# Reshaping a nanobody against an archaeal nuclease domain

Our target is an archaeal protein containing a Phage-Barnase-EndoU-ColicinE5/D-RelE like nuclease 2 domain. The site we care about combines a helix and loop rich in histidine and arginine with strands that carry aromatic residues and threonines.

Here is the target, possibly one domain of the full protein: MTYIFEITDKNKKKIHLTTERLKHIQRHPRMHDPIENIKDALKNPLTIRIEDDESVLYFYKEFKQMPQSERYLLVSVKYLKEEGFVVTSFFTNRITGETWKTK

And here is our starting binder, a nanobody of 118 residues: EVQLQESGGGLVQAGGSLRLSCAASGSIEGFIEMGWYRQAPGKQREVVAVIFYAETANYVDSVKGRFTISRDNAKNTVYLQMNSLKPEDTAVYYCNVNSLKFRGSEEWGKGTLVTVSS

Structure prediction before any mutation:
């Protein structure tokens, strides 16, 4: 397993992006050079959301230069054993889920 | 592990329509993303349409306004409605799903051939 990057979140948990996940994300429309945008969303999100699967967090970042239909970058992260893995990322106009709050 | 089965491909004249289906062997409600990709002879596989978490759908520019992706959770099926077909749309079309299992998992269908005659 090869990592493109590793970022430490505020709870000292590492978040990884693998080569395979990057290749997957790059197949999405308008996601040909996503790495720095993904890092920005993980470090400086507009909001972090959670839904039924509490092991997954959804990081949203607004990109005001994008069309309204694609205003927000979503980055989903699955946490396993104190490590997080980027699962997917894409632009959306919808923010869903409940605001995630640390303990 | 989910198995995917595409159907609905075939031979159609330019200007015609086809509806592709991708049936999953299990619930699709746990998938964060589902999509259609295509590969023409001698070319790399390319995105056609993806339907994401929260029903956001993104399309490659060449199919916008002509193709519509949708899903039916009750039938565990994703669809691609293809209208105003052009010879350039000739390809093998593959279904793809991604889930939140483990570090994220990806499954591909075996593909269905679409041939658009001029």
């Amino acid at each position: 397993m090869t990592y493109i990057f590793e970022i430490t979140d505020k709870n000292k948990k590492k978040i990884h992006l693998t080569t395979e996940r990057l290749k997957h994300i790059q197949r999405h429309p308008r996601m040909h050079d996503p790495i720095e945008n993904i890092k920005d969303a993980l470090k400086n999100p507009l909001t972090i959301r959670i839904e039924d699967d509490e092991s997954v967090l959804y990081f949203y970042k607004e990109f005001k230069q994008m069309p309204q239909s694609e205003r927000y970058l979503l980055v989903s992260v699955k946490y396993l054993k104190e490590e997080g893995f980027v699962v997917t990322s894409f632009f959306t106009n919808r923010i869903t889920g409940e605001t995630w709050k640390t303990k | 592990e989910v198995q995917l089965q595409e159907s609905g491909g075939g031979l159609v004249q330019a200007g015609g329509s086809l509806r592709l289906s991708c049936a999953a062997s299990g619930s699709i409600e746990g998938f964060i993303e589902m999509g259609w990709y295509r590969q023409a002879p001698g070319k790399q596989r390319e995105v056609v349409a993806v339907i994401f978490y929260a029903e956001t759908a993104n399309y490659v520019d060449s199919v916008k306004g002509r193709f519509t992706i949708s899903r039916d959770n009750a039938k565990n099926t994703v669809y691609l409605q293809m209208n105003s077909l052009k010879p350039e749309d000739t390809a093998v079309y593959y279904c793809n799903v991604n889930s939140l299992k483990f570090r994220g998992s990806e499954e591909w269908g075996k593909g269905t051939l679409v041939t658009v005659s001029s």

Numbering runs sequentially along each chain, with no antibody scheme. The target's helix and loop present R21, H24, R27, H28, P29 and R30, while its strands present Y58, V87, T88, F90 and T92.

None of these binders has been made or tested, so every structure and outcome is a prediction. We compare each mutant with the baseline, the best design so far.

## 1. E33Y

We begin in CDR1 with E33Y, replacing a glutamate that hydrogen-bonds to target H24, H28 and T88. The modelled interface deteriorates sharply. The mutant cannot be placed reliably on the target, so we can only suspect that tyrosine is too bulky for this polar spot.

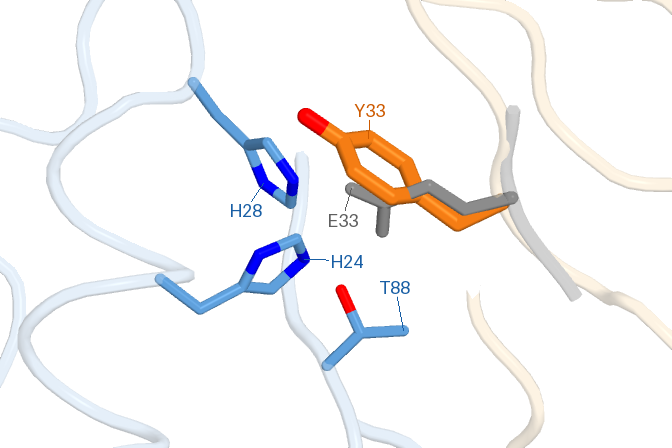
E33Y is overlaid on the earlier pose near target H24, H28 and T88, with the old side chain gray, the new one orange and target residues blue. Here and below, any dashes link polar atoms that lie close in one sampled model; a bond that most other predictions lack is treated as absent in the text.

## 2. E33N

E33N offers those same target residues a shorter, neutral amide. The predicted effect is strongly negative. Again no dependable pose emerges. Disrupted hydrogen bonding is plausible, but we have no contacts to confirm it, and we keep the starting design.

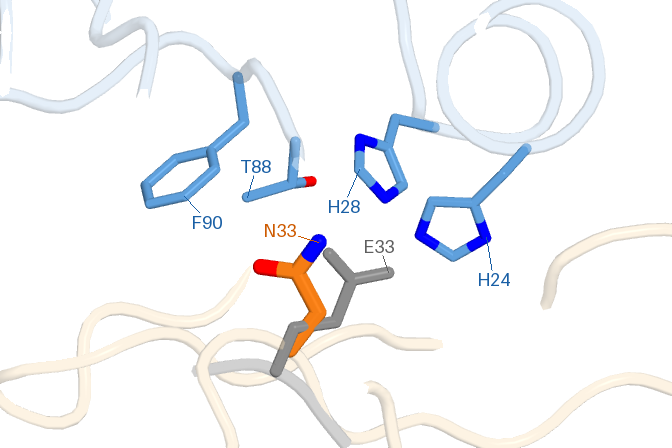
E33N is overlaid on the earlier pose beside target H24, H28, T88 and F90.

## 3. E106D

In CDR3, E106D shortens a glutamate that forms a salt bridge with target R27 and a hydrogen bond with H24, while lying near the target's acidic E20. Predicted affinity is higher, and this becomes our baseline.

Aspartate keeps the salt bridge, gives up the hydrogen bond and no longer sits close to E20. Binder K64 gains a salt bridge to target E70, and binder N96 a hydrogen bond to target R27, though some packing elsewhere is lost. Relief of charge repulsion probably contributes.

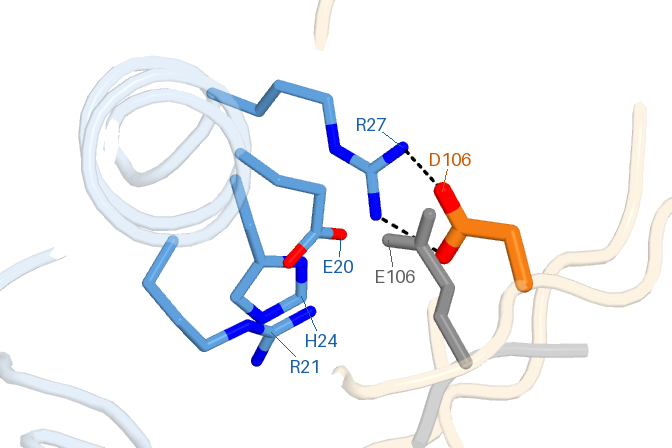
E106D is shown with target E20, R21, H24 and R27.

## 4. N98L

N98L puts a hydrophobic side chain where a CDR3 asparagine rests against target H24. The modelled interface deteriorates, so asparagine stays.

Leucine lies against target V87 and T88 instead. Some packing appears elsewhere, but the recently gained links to target E70 and R27 disappear, as does binder T56's contact with target F90. The added packing seems a poor trade for those interactions.

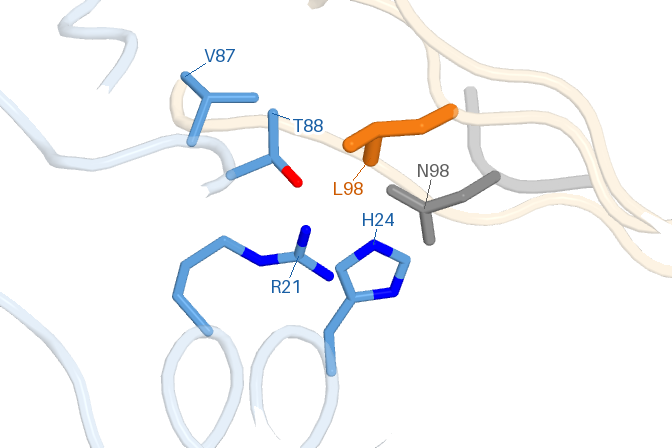
N98L appears among target R21, H24, V87 and T88.

## 5. A54N

Now to CDR2 and A54N, where alanine makes a backbone hydrogen bond with target R94. The predicted effect is positive, and we carry the change forward. Asparagine preserves that bond and also reaches target F90. Contact with this aromatic ring is the likely benefit.

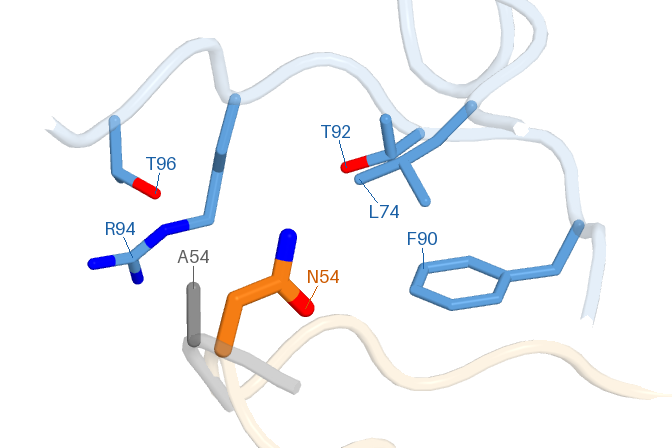
A54N is shown with target L74, F90, T92, R94 and T96.

## 6. E55Q

Next door, E55Q removes the charge from a glutamate that only grazes target R94. Predicted affinity is about the same, and the baseline stands. Glutamine is just as peripheral, and a new contact between binder F102 and target F85 brings no clear advantage.

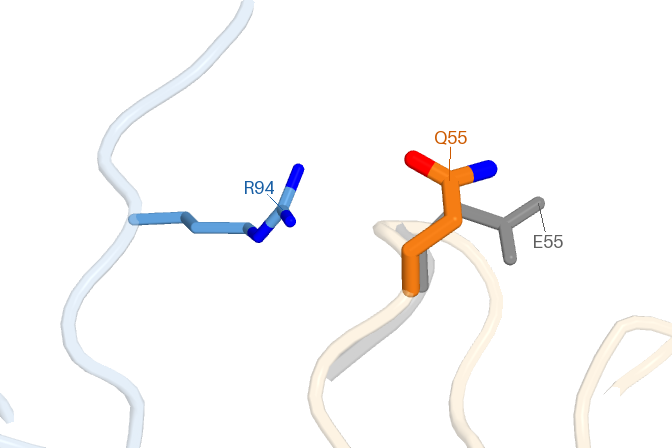
E55Q is drawn beside target R94.

## 7. E55D

E55D keeps the charge near target R94 but shortens its reach. The predicted effect is neutral. Aspartate also just brushes the arginine, suggesting that this position contributes little. We keep glutamate.

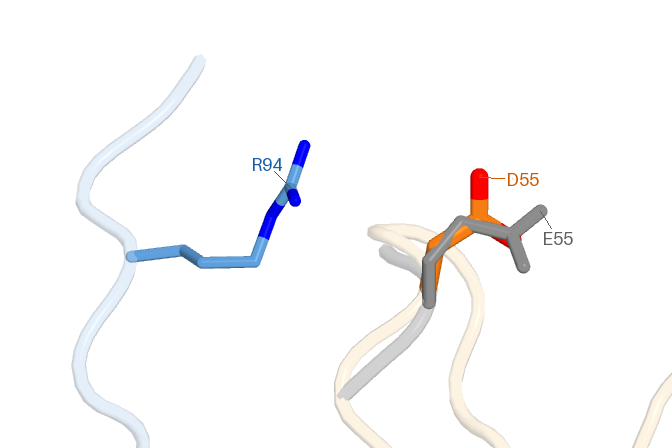
E55D is drawn beside target R94.

## 8. Y59E

At the end of CDR2, Y59E replaces a tyrosine whose backbone hydrogen-bonds to target R30. The modelled interface holds level, and the change is set aside. The bond survives, presumably because it doesn't need the ring. Contacts added elsewhere, with target R27, P29 and L80, make no evident difference.

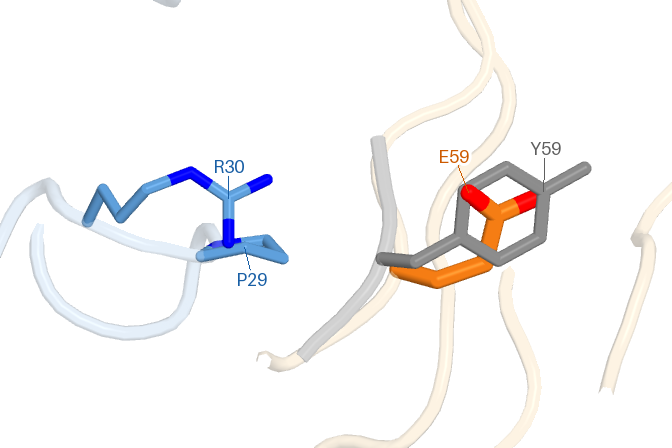
Y59E appears with target P29 and R30.

## 9. E33D

Back in CDR1, E33D shortens the glutamate bonded to target H24, H28 and T88. Predicted affinity hardly moves, so the baseline stays. Aspartate retains the bonds to H24 and T88 but loses H28. New packing by binder V50 and D106 against the target histidines may compensate.

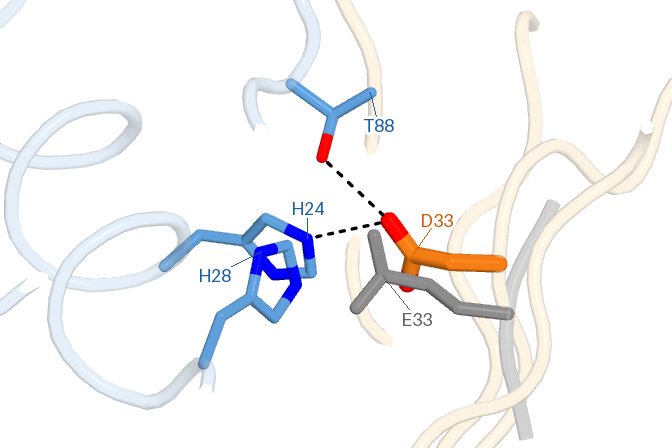
E33D is shown with target H24, H28 and T88.

## 10. Y59R

Y59R puts a positive charge on the residue whose backbone binds target R30. We see essentially no predicted effect and keep tyrosine. The backbone bond persists despite the like charges, which may explain the tolerance, while packing elsewhere shows both gains and losses.

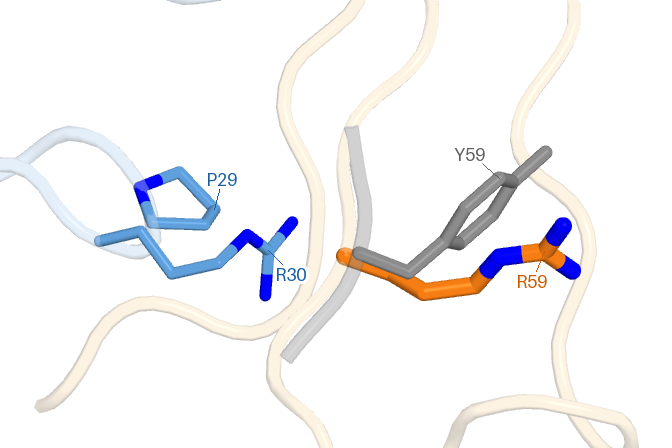
Y59R appears with target P29 and R30.

## 11. E33H

With E33H, an imidazole replaces the carboxylate that bonds to target H24, H28 and T88. Predicted affinity is roughly unchanged, and glutamate remains.

Histidine only skims the target histidines, and the position's hydrogen bonds are gone. New binder contacts with target P29, E70 and T92 may offset that. So a negative charge isn't essential here, although the contacts don't explain why histidine is tolerated and asparagine is not.

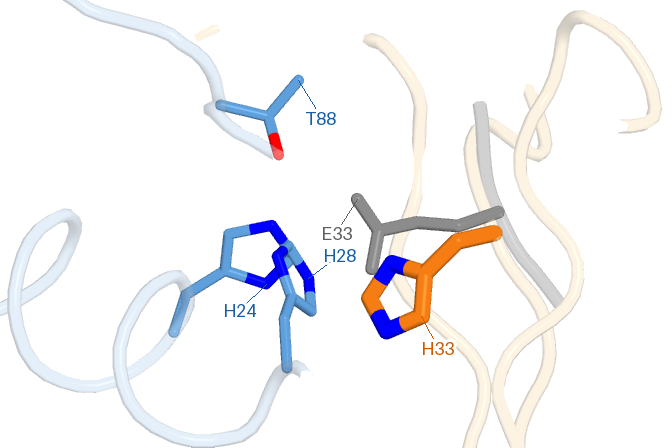
E33H is shown with target H24, H28 and T88.

## 12. Y59N

Y59N tries a small amide at the backbone contact with target R30. The modelled interface fares about as well as the baseline, which we retain. Once more the bond holds, and losing binder L100's contact with target V87 carries no apparent cost, perhaps helped by binder K64 no longer lying near R30.

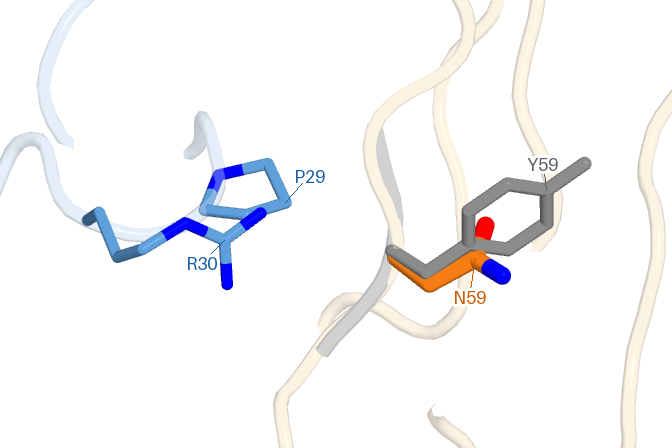
Y59N appears with target P29 and R30.

## 13. Y53L

Y53L removes a CDR2 ring that lies against target E51, Y58, L74 and F90. The predicted effect is negligible, and we stay with tyrosine. Leucine finds no consistent partner on the target, so the ring may contribute less than its contacts suggest.

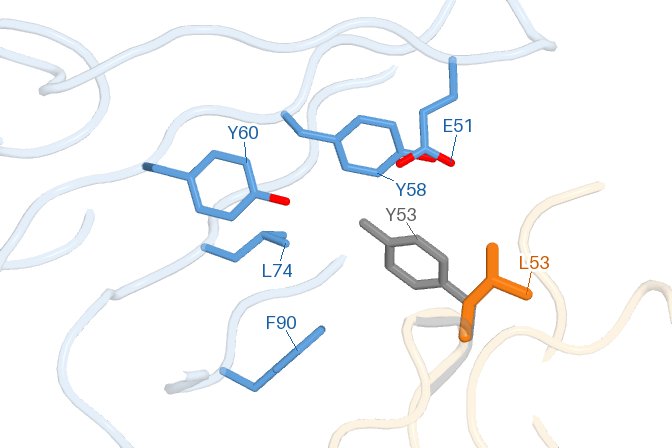
Y53L is shown with target E51, Y58, Y60, L74 and F90.

## 14. L100G

In CDR3, L100G removes the side chain that rests on target V87. The modelled interface improves, giving us a new baseline.

Glycine makes only glancing contact with target R21 and V87. However, binder Y37 gains a hydrogen bond to target R27, and binder F102 settles against target M1. A smaller, more flexible residue may let the loop and its neighbours sit more comfortably.

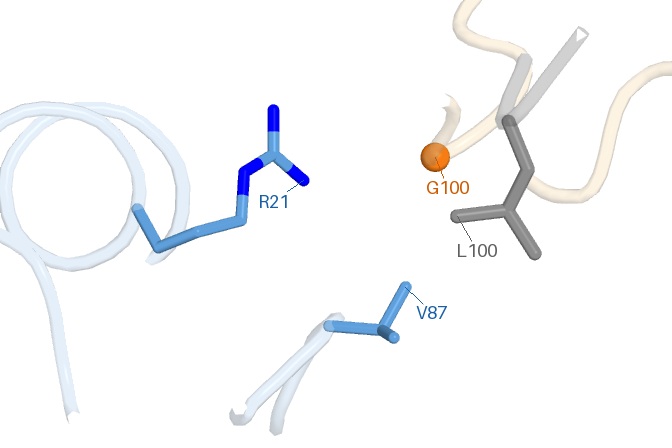
L100G is drawn with target R21 and V87.

## 15. N98H

N98H replaces the asparagine against target H24 with a polar ring. Predicted affinity stays about level, so we don't adopt it. Histidine keeps that contact and adds a hydrogen bond to target R21, while binder F102 meets target L80. Set beside leucine, this suggests that staying polar and against H24 is what counts.

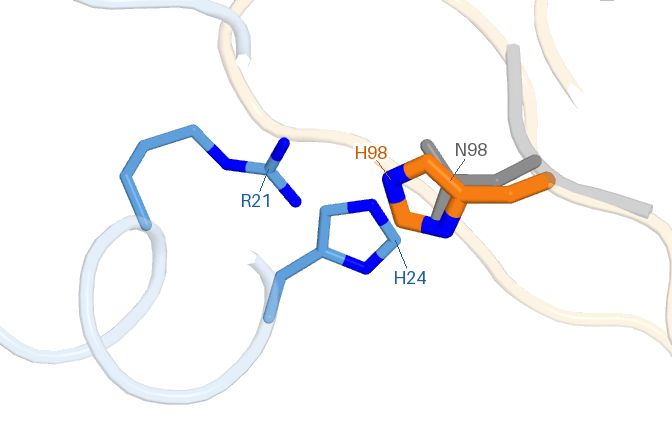
N98H is drawn with target R21 and H24.

## 16. T56N

T56N alters a CDR2 threonine that nestles against target F90 and T92 and hydrogen-bonds to the latter. Predicted affinity is much lower, and threonine stays. Asparagine maintains the interactions with T92 but loses F90. Threonine's branched shape probably suits a spot that calls for both a hydrogen bond and nonpolar contact.

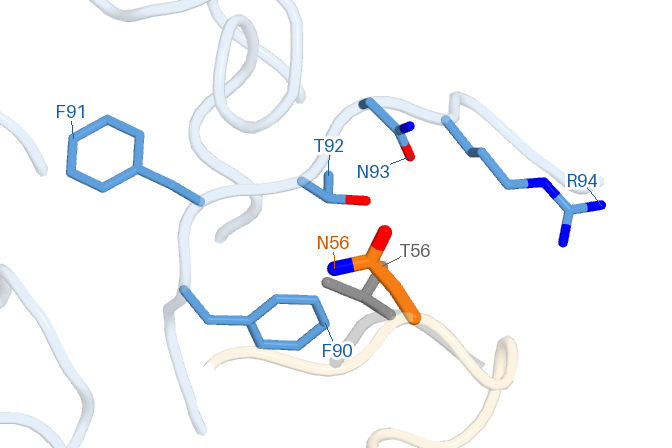
T56N is shown with target F90, F91, T92, N93 and R94.

## 17. Y59D

Y59D places a short acid where tyrosine's backbone bonds to target R30. The predicted effect is strongly negative, and we discard the change.

Aspartate scarcely reaches target P29 and R30. The backbone bond is lost, along with binder K64's salt bridge to target E70, though binder R103 gains contact with target M1. Glutamate and asparagine are tolerated on an earlier baseline, so neither charge nor size alone is an obvious cause. A charge held so close to the backbone may disturb its position.

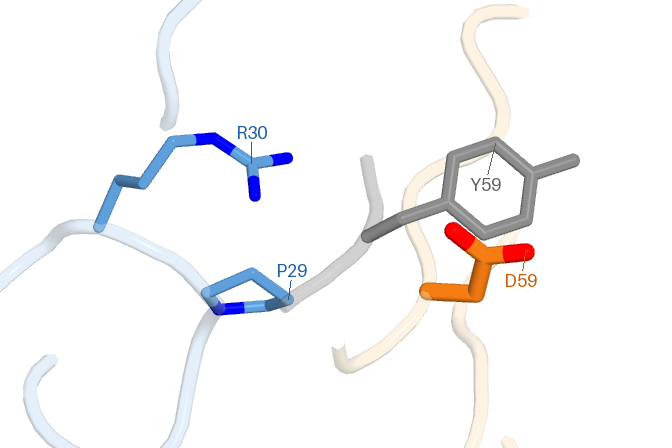
Y59D appears with target P29 and R30.

## The resulting design

Our best design is A54N+L100G+E106D, from mutant 14. Its interface is modelled with confidence, and its predicted affinity is much higher than the starting design's.

Here is its sequence: EVQLQESGGGLVQAGGSLRLSCAASGSIEGFIEMGWYRQAPGKQREVVAVIFYNETANYVDSVKGRFTISRDNAKNTVYLQMNSLKPEDTAVYYCNVNSGKFRGSDEWGKGTLVTVSS

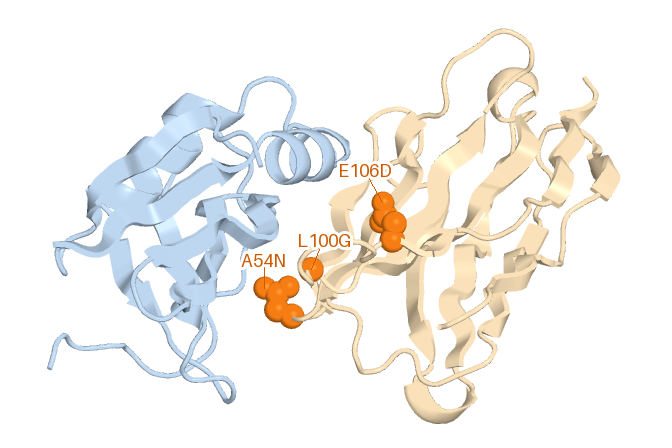
The whole final complex shows the target in pale blue and the binder in pale orange, with the side chains changed by A54N+L100G+E106D as orange spheres.

## What this target wants from a binder

On the strands, the predictions favor covering target F90 with CDR2. Binder F52, Y53, N54 and T56 all meet it. Threonine at 56 combines packing with a hydrogen bond to target T92, and asparagine at 54 is preferred to alanine, whereas the ring at 53 is replaceable.

Along the helix, they favor polar partners. Binder D106 pairs with target R27 while avoiding E20, supported by binder Y37 and N96. Facing target H24, binder position 33 accepts glutamate, aspartate or histidine, and position 98 accepts asparagine or histidine. Nearby, glycine is preferred to leucine at 100.

At target R30, the models retain a salt bridge from binder D61 and favor an intact backbone bond from position 59, where quite different side chains will do.

The binder residues that the predictions warn us away from are tyrosine or asparagine at 33, asparagine at 56, aspartate at 59 and, less severely, leucine at 98.